Nanobody recognition of an archaeal tRNA intron endonuclease domain

The target was an Acidianus protein containing a tRNA intron endonuclease catalytic domain, and the sequence used may cover only one domain. The site combined a largely hydrophobic helical surface with more polar loops and strands beside it.

Target sequence: MTETKVEELLTKIMSSKISEKDLQELQAIYSNDKNFWNKISVVIDLRLRSKKAKISSKVDNLIYLYDSSGKVIGIVIIYNENEPLKINEIFKFIEIAKSSNVDAYLAIIDKYGDITYYNLSEVSLSKG

Starting nanobody, the first reference: EVQLVESGGGLVQAGGSLRLSCVASGITASGKALAWYRQPPGNERDWVATIIKGVITYADSVKGRFTVSRDNAKNTLYLQMNSLEPEDTATYYCWDYTREIWGQGTLVTVSS

Predicted starting complex, target first:
């Protein structure tokens, strides 16, 4: 139910058909999930780039990327530009992607809401 | 601390135009989801338009007359109001959905 409602709201946003009642529902979801606007922003940005992306209902602050067959091919974790990186979380994220044979991406949202994506499989990280 | 400051209000004749600005001030600003609202004298606030990640939606009463735009370099949200009618008389506010803050408002008066 909640996942279906989020998809309905996303469709309305992207087609410029969102109502004031829909906006109130979005704000209610945000009140219970402070990462929601970040997740919405990243999913919208990815879909505008013609990617098949969905918000995870199981793992907080995670976006799934799909191929045309509906198979998960990547995962995205989100940070704000001025937010300190939690290296332990990033290492765990990379390990999950590796064990699942999917690509790992980091999405950074700047202060204007613009999003930069980094492919973490192309970045060498070590624990010092 | 983030604050929103509206400006550009004033007295204008029916059929005229005004451009309102909403400037986000403070150390950090978010441009993820913003809106314009207005409060006519003696009435409740009415939704005018919303921008979410570059996608804009307007209330039916202002479609075709009002245009929202954003200048990221100036951290400013604009409302271009054309073909103004006396019914557009209101205090105009910007709203940040992420921070849940209102601006102080700017008064627009449209005379017949």
């Amino acid at each position: 139910m909640t996942e279906t409602k989020v998809e309905e709201l996303l469709t309305k946003i992207m087609s410029s058909k969102i109502s004031e009642k829909d906006l109130q529902e979005l704000q209610a979801i945000y009140s219970n999930d402070k990462n929601f606007w970040n997740k919405i922003s990243v999913v919208i940005d990815l879909r505008l780039r013609s990617k098949k992306a969905k918000i995870s209902s199981k793992v907080d602050n995670l976006i799934y990327l799909y191929d045309s067959s509906g198979k998960v091919i990547g995962i995205v974790i989100i940070y704000n530009e001025n937010e300190p990186l939690k290296i332990n979380e990033i290492f765990k994220f990379i390990e999950i992607a590796k064990s699942s044979n999917v690509d790992a991406y980091l999405a950074i949202i700047d202060k204007y809401g613009d999003i930069t994506y980094y492919n973490l499989s192309e970045v060498s990280l070590s624990k010092g | 601390e983030v604050q929103l400051v509206e400006s550009g209000g004033g007295l204008v004749q029916a059929g005229g135009s005004l451009r309102l600005s909403c400037v986000a001030s403070g150390i950090t600003a978010s441009g993820k989801a913003l809106a314009w609202y207005r409060q006519p004298p003696g009435n409740e606030r009415d939704w005018v338009a919303t921008i979410i990640k570059g996608v804009i939606t307007y209330a039916d009463s202002v479609k075709g007359r009002f245009t929202v735009s954003r200048d990221n370099a100036k951290n400013t949200l604009y409302l271009q109001m054309n073909s103004l009618e006396p019914e557009d008389t209101a205090t105009y506010y910007c709203w940040d959905y992420t921070r849940e803050i209102w601006g102080q408002g700017t008064l627009v008066t449209v005379s017949s």

Residues are numbered sequentially along each chain, without an antibody scheme, and belong to the nanobody unless assigned to the target. Every structure and outcome came from computational prediction, and none was measured in an assay.

1. G31V/V55T/Y97F altered all three binding loops (CDRs). G31 had grazed target Y112 and G113, V55 had rested on target M14, and Y97 had met target Q27 and W37. Computed binding went down sharply. No reliable pose emerged, so the cause remained unclear.

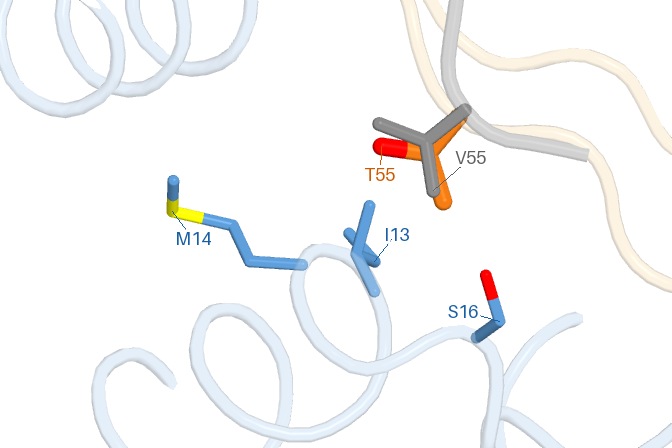
V55T laid onto the reference pose, with the old side chain gray, the new one orange and target I13, M14 and S16 blue. Throughout, dashed lines are the polar contacts of just the one model drawn; only those that persist from model to model count as bonds in the text.

2. G31R/T57I/Y97P changed G31 and Y97 again, along with T57 of CDR2, which had lain against target S16 and I18. Computed binding fell steeply, and the complex was too uncertain to interpret.

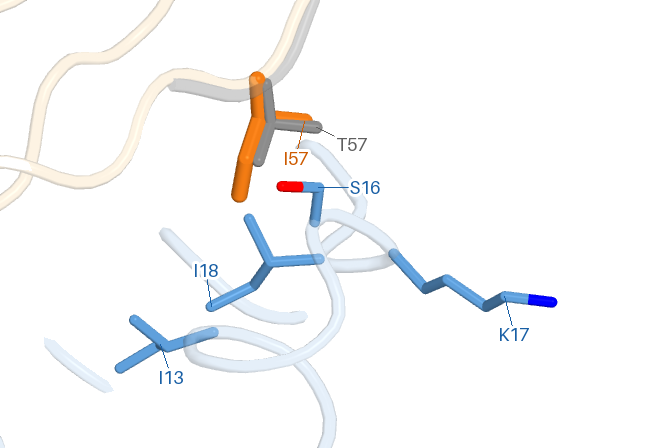
T57I laid onto the reference pose, near target I13, S16, K17 and I18.

3. T98S/E100Q modified CDR3, where the T98 backbone had hydrogen-bonded to target Y30, and E100 to target Q27. Computed binding went down. S98 kept its bond and reached target W37, while Q100 lay against target Y30. Both Q100 and Y97 lacked the earlier bonds to target Q27, a plausible cost.

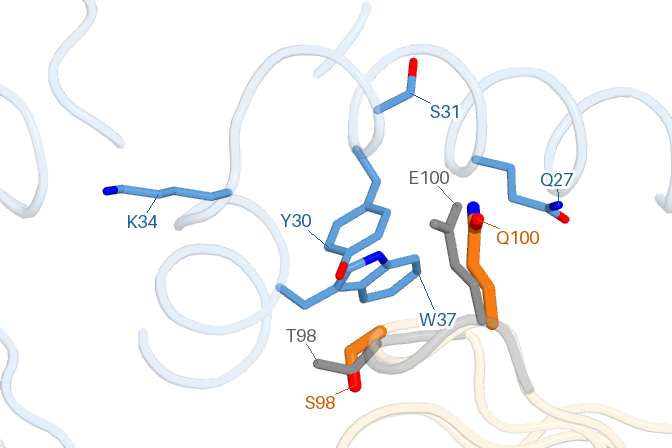
T98S/E100Q with target Q27, Y30 and W37.

4. In S30G/T57F/E100T, S30 of CDR1 had only brushed target K111, whereas T57 had engaged the target S16–I18 loop and E100 target Q27. A large drop in computed binding followed. F57 added target I13, but T100 made no lasting contact, V55 left target M14 and I56 lost its backbone bond to target S16. The ring may have displaced its neighbours.

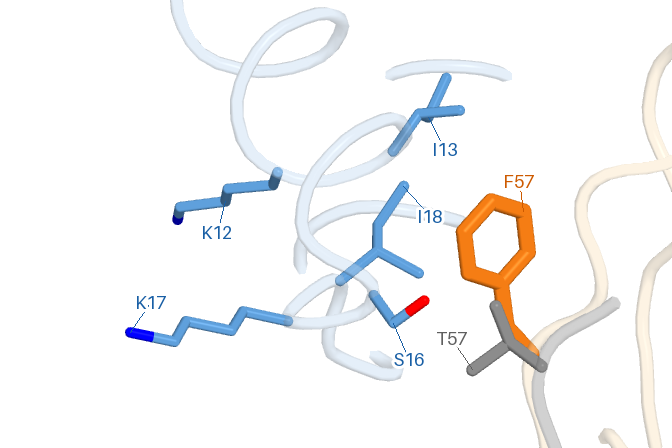
T57F with target I13, S16, K17 and I18.

5. K53T/T98Y replaced a CDR2 lysine that had touched target I44 and I115 and formed a salt bridge with target D45, plus the threonine bonded to target Y30. Computed binding went up, and this design became the reference. T53 still met target I44 and D45, so the salt bridge appeared dispensable. Y98 kept the backbone bond and added packing against target Y30, a possible source of the gain.

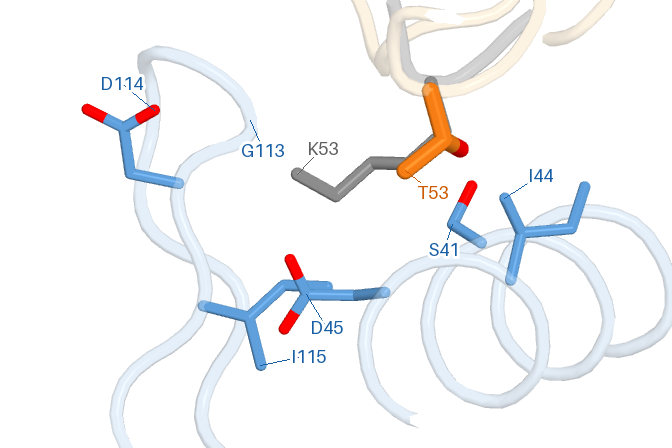
K53T with target I44, D45 and I115.

6. S30H/I56P/E100W involved S30 near target K111, I56 with its backbone bond to target S16, and E100 against target Q27 and Y30. Computed binding went far down. H30 made only glancing contacts and P56 preserved its bond. W100 touched both partners, but positions 97 and 100 again lost their hydrogen bonds to target Q27, which may have contributed.

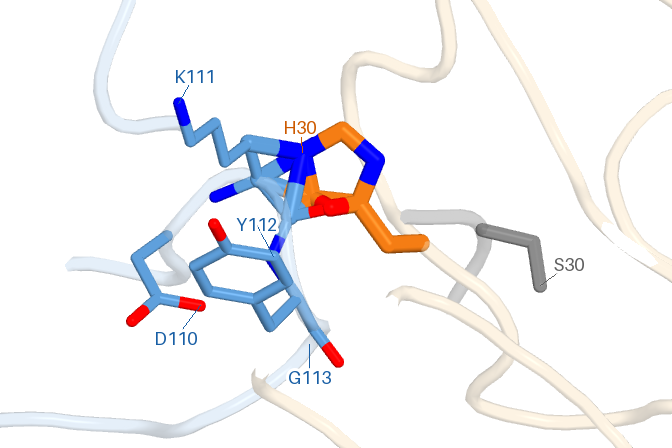
S30H with target D110, K111 and G113.

7. Before A29V/T57S/Y97W, A29 had shared a backbone hydrogen bond with target K111, T57 had spanned target S16–I18, and Y97 had contacted target L23, Q27 and W37. Computed binding dropped greatly. V29 and W97 lost their backbone bonds, although W97 kept its packing, and S57 touched only target I18. Larger residues at 29 and 97 perhaps disturbed the main-chain fit.

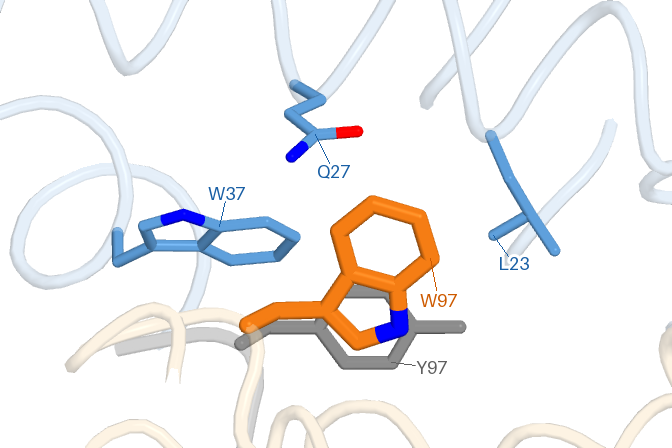
Y97W with target L23, Q27 and W37.

8. A29L/G31Y/Y98G changed A29, bonded to target K111, G31, close to target G113, and Y98, seated on target Y30. The result was a steep fall in computed binding. All three replacements merely skimmed the target, and the backbone bonds from 29, 97 and 98 disappeared. Extra bulk in CDR1 apparently could not replace those contacts.

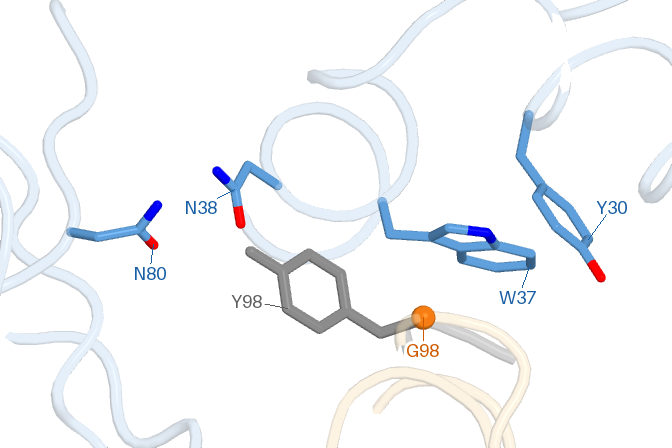
Y98G with target Y30, W37, N38 and N80.

9. S30N/T57S exchanged the serine near target K111 and the threonine along target S16–I18. Computed binding declined. N30 gained a hydrogen bond to target S41, but S57 touched only target S16, Y97 left target Q27 and Y98 lost its packing with target Y30. These losses seemed to outweigh the new bond.

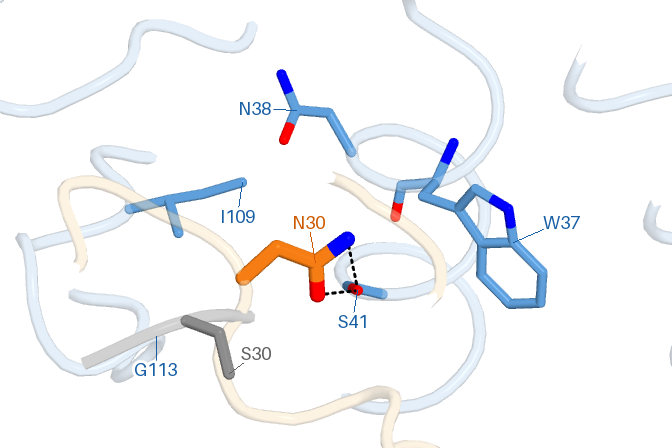
S30N near target N38, S41 and I109, with the old binder laid onto the new pose.

10. S30H/V55F/T57S changed the same two residues and V55, which now lay against target I13, M14 and L48. Computed binding rose, making this the reference. F55 also reached target I44, H30 met target I109, and S57 hydrogen-bonded to the target S16–I18 backbone. Fuller coverage of the hydrophobic patch was a plausible reason, although no mutation was isolated. S30H and T57S had both appeared in poorer designs, so their company probably mattered.

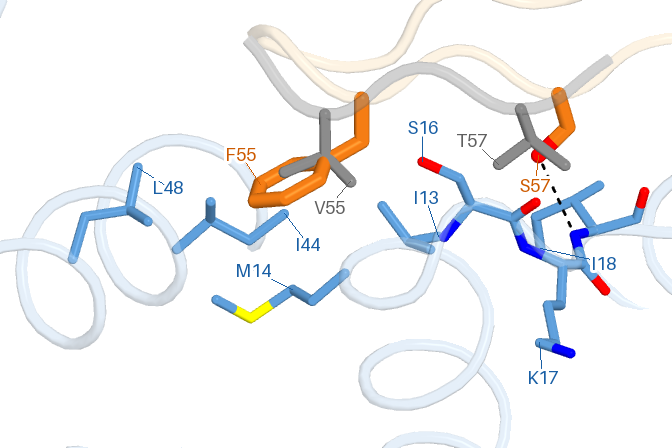
V55F/T57S with target I13, M14, S16, I18, I44 and L48.

11. I27L/H30Y/F55Y replaced I27 at the edge of target K111, H30 on target I109, and F55 in the hydrophobic patch. Computed binding held about level, and the reference stayed. The new residues at 27 and 30 only brushed target K111, while Y55 kept target I13 and M14 but lost I44 and L48. The contacts did not explain this tolerance.

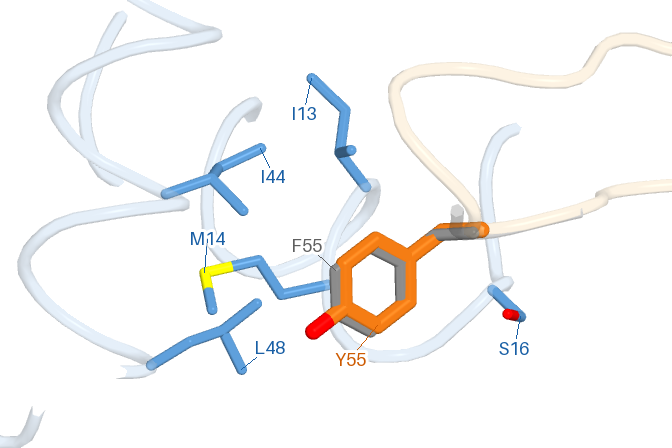
F55Y with target I13, M14, I44 and L48.

12. G31M/G54K/I56P altered two glycines with no persistent target contact and the isoleucine bonded to target S16. Computed binding went up, and all three mutations entered the reference. M31 stayed clear of the target, K54 grazed target L48 and P56 retained the backbone bond. Elsewhere, H30 gained target N80 and K111, and K32 gained target W37. The benefit may have been indirect, since replacing glycine and adding proline both restrict loop shape.

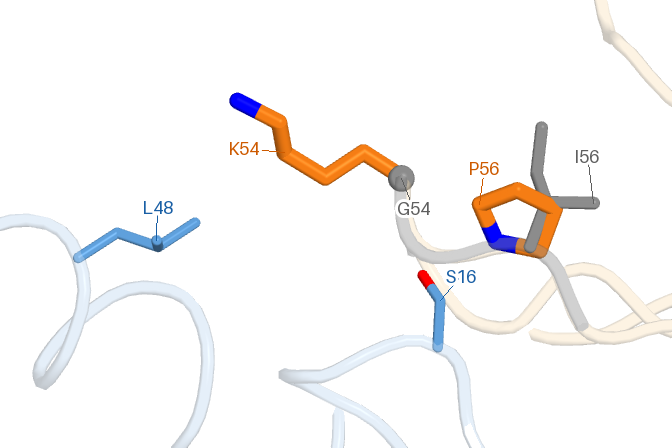
G54K/I56P with target S16 and L48.

13. P56L/S57Y/Y98L replaced residues hydrogen-bonded, respectively, to target S16, I18 and N80. Computed binding fell markedly. L56 disengaged, Y57 bonded to the target I13 backbone instead, and L98 kept only its contact with target W37. As in design 4, a ring at 57 accompanied loss of the neighbouring backbone bond, suggesting crowding.

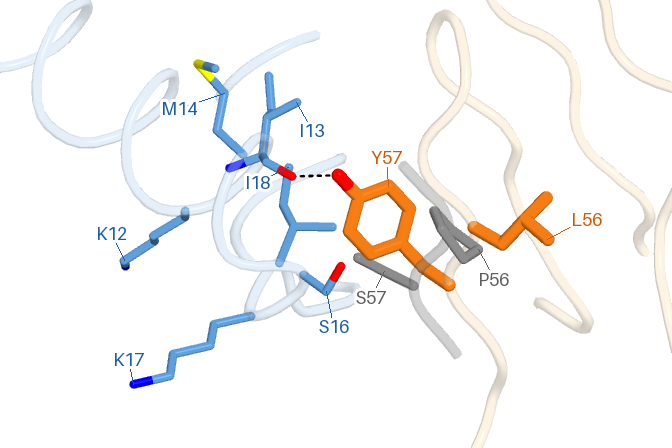
P56L/S57Y with target I13, S16, K17 and I18.

14. Before F55S/Y98F, F55 had covered target I13, M14, I44 and L48, and Y98 had joined target W37 and N80. Computed binding went down heavily. S55 retained only target I13, bonding to its backbone, and F98 lost the bond to target N80. Uncovering the hydrophobic patch and removing the tyrosine hydroxyl could both have contributed.

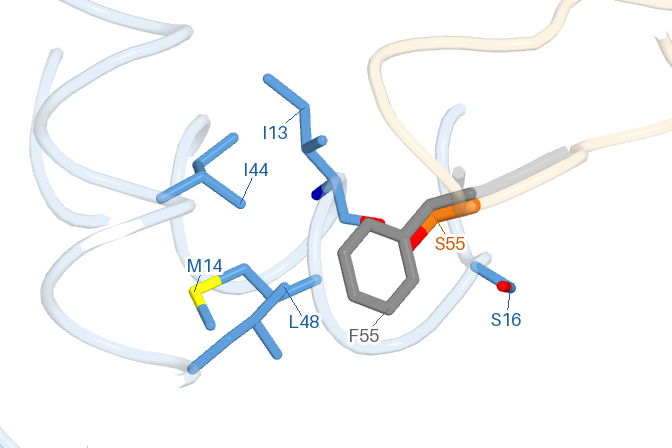
F55S with target I13, M14, I44 and L48.

15. T28I/F55L changed the CDR1 threonine hydrogen-bonded to target N82 and the ring on that same patch. Computed binding decreased. I28 traded the bond for contact with target K111, L55 fell short of target L48, and S57 lost its bond to target I18. Lost polar contacts and shorter reach probably shared the cost.

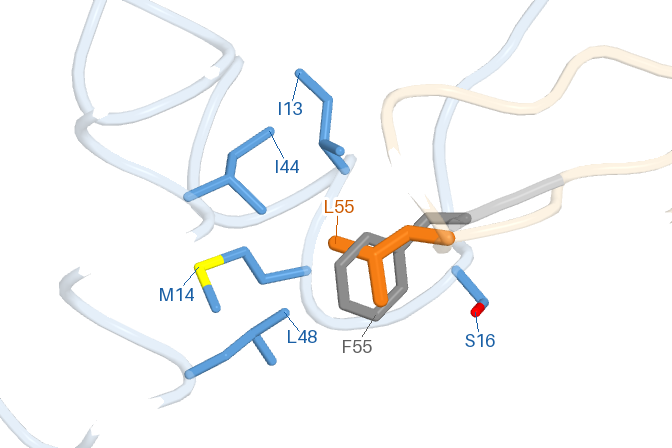
F55L with target I13, M14, I44 and L48.

16. T28S/Y97P/Y98F replaced T28, bonded to target N82, Y97, against target Y30 and W37, and Y98, bonded to target N80. Computed binding went down. P97 found target L23 and Q27, and F98 lay on target Y30 and W37. However, S28 scarcely reached target N82, and positions 30, 32 and 98 all lost target N80, suggesting that this polar edge mattered.

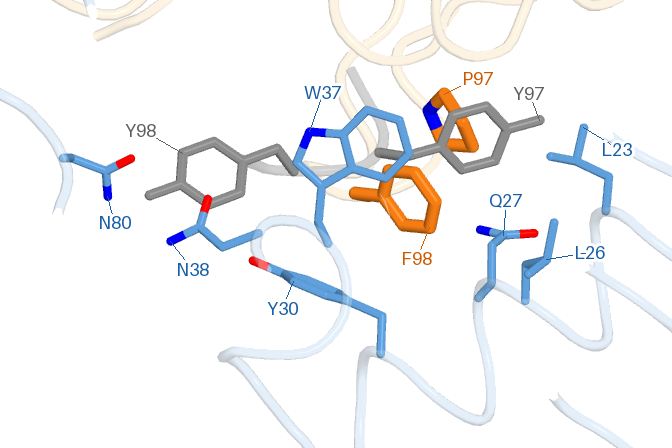
Y97P/Y98F with target L23, Q27, Y30, W37 and N80.

Design 12 was the best overall, carrying S30H/G31M/K53T/G54K/V55F/I56P/T57S/T98Y. Its computed binding was far above that of the start, and its interface was predicted with confidence.

Final sequence: EVQLVESGGGLVQAGGSLRLSCVASGITAHMKALAWYRQPPGNERDWVATIITKFPSYADSVKGRFTVSRDNAKNTLYLQMNSLEPEDTATYYCWDYYREIWGQGTLVTVSS

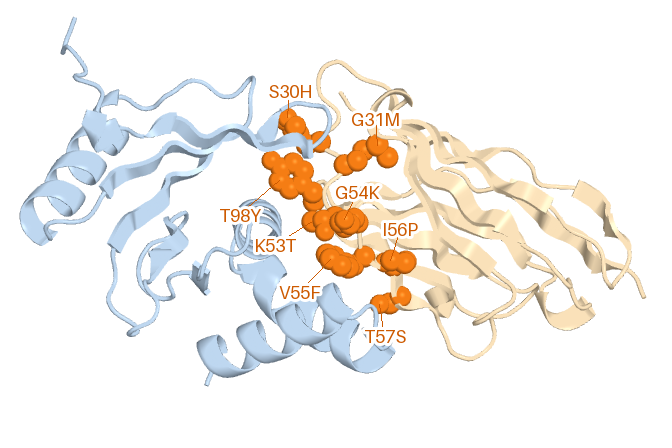
The final complex, with the target pale blue, the nanobody pale orange and side chains that differ from the start as orange spheres.

The predictions favored a hydrophobic centre: an aromatic residue at 55 over target I13 and M14, I52 against target I13 and W37, tyrosines at 97 and 98 around target W37, and framework W47 on target L23. Around it they favored hydrogen-bonding groups, with T28 facing target N82, K32 and Y98 facing target N80, and a small hydroxyl residue at 57 joining the backbone of 56 along the target S16–I18 loop. Position 53 needed no charge. Rings at 57, serine at 55, larger residues at 29 and replacements of Y97 or E100 appeared only in designs with lower computed binding, although each came with other mutations.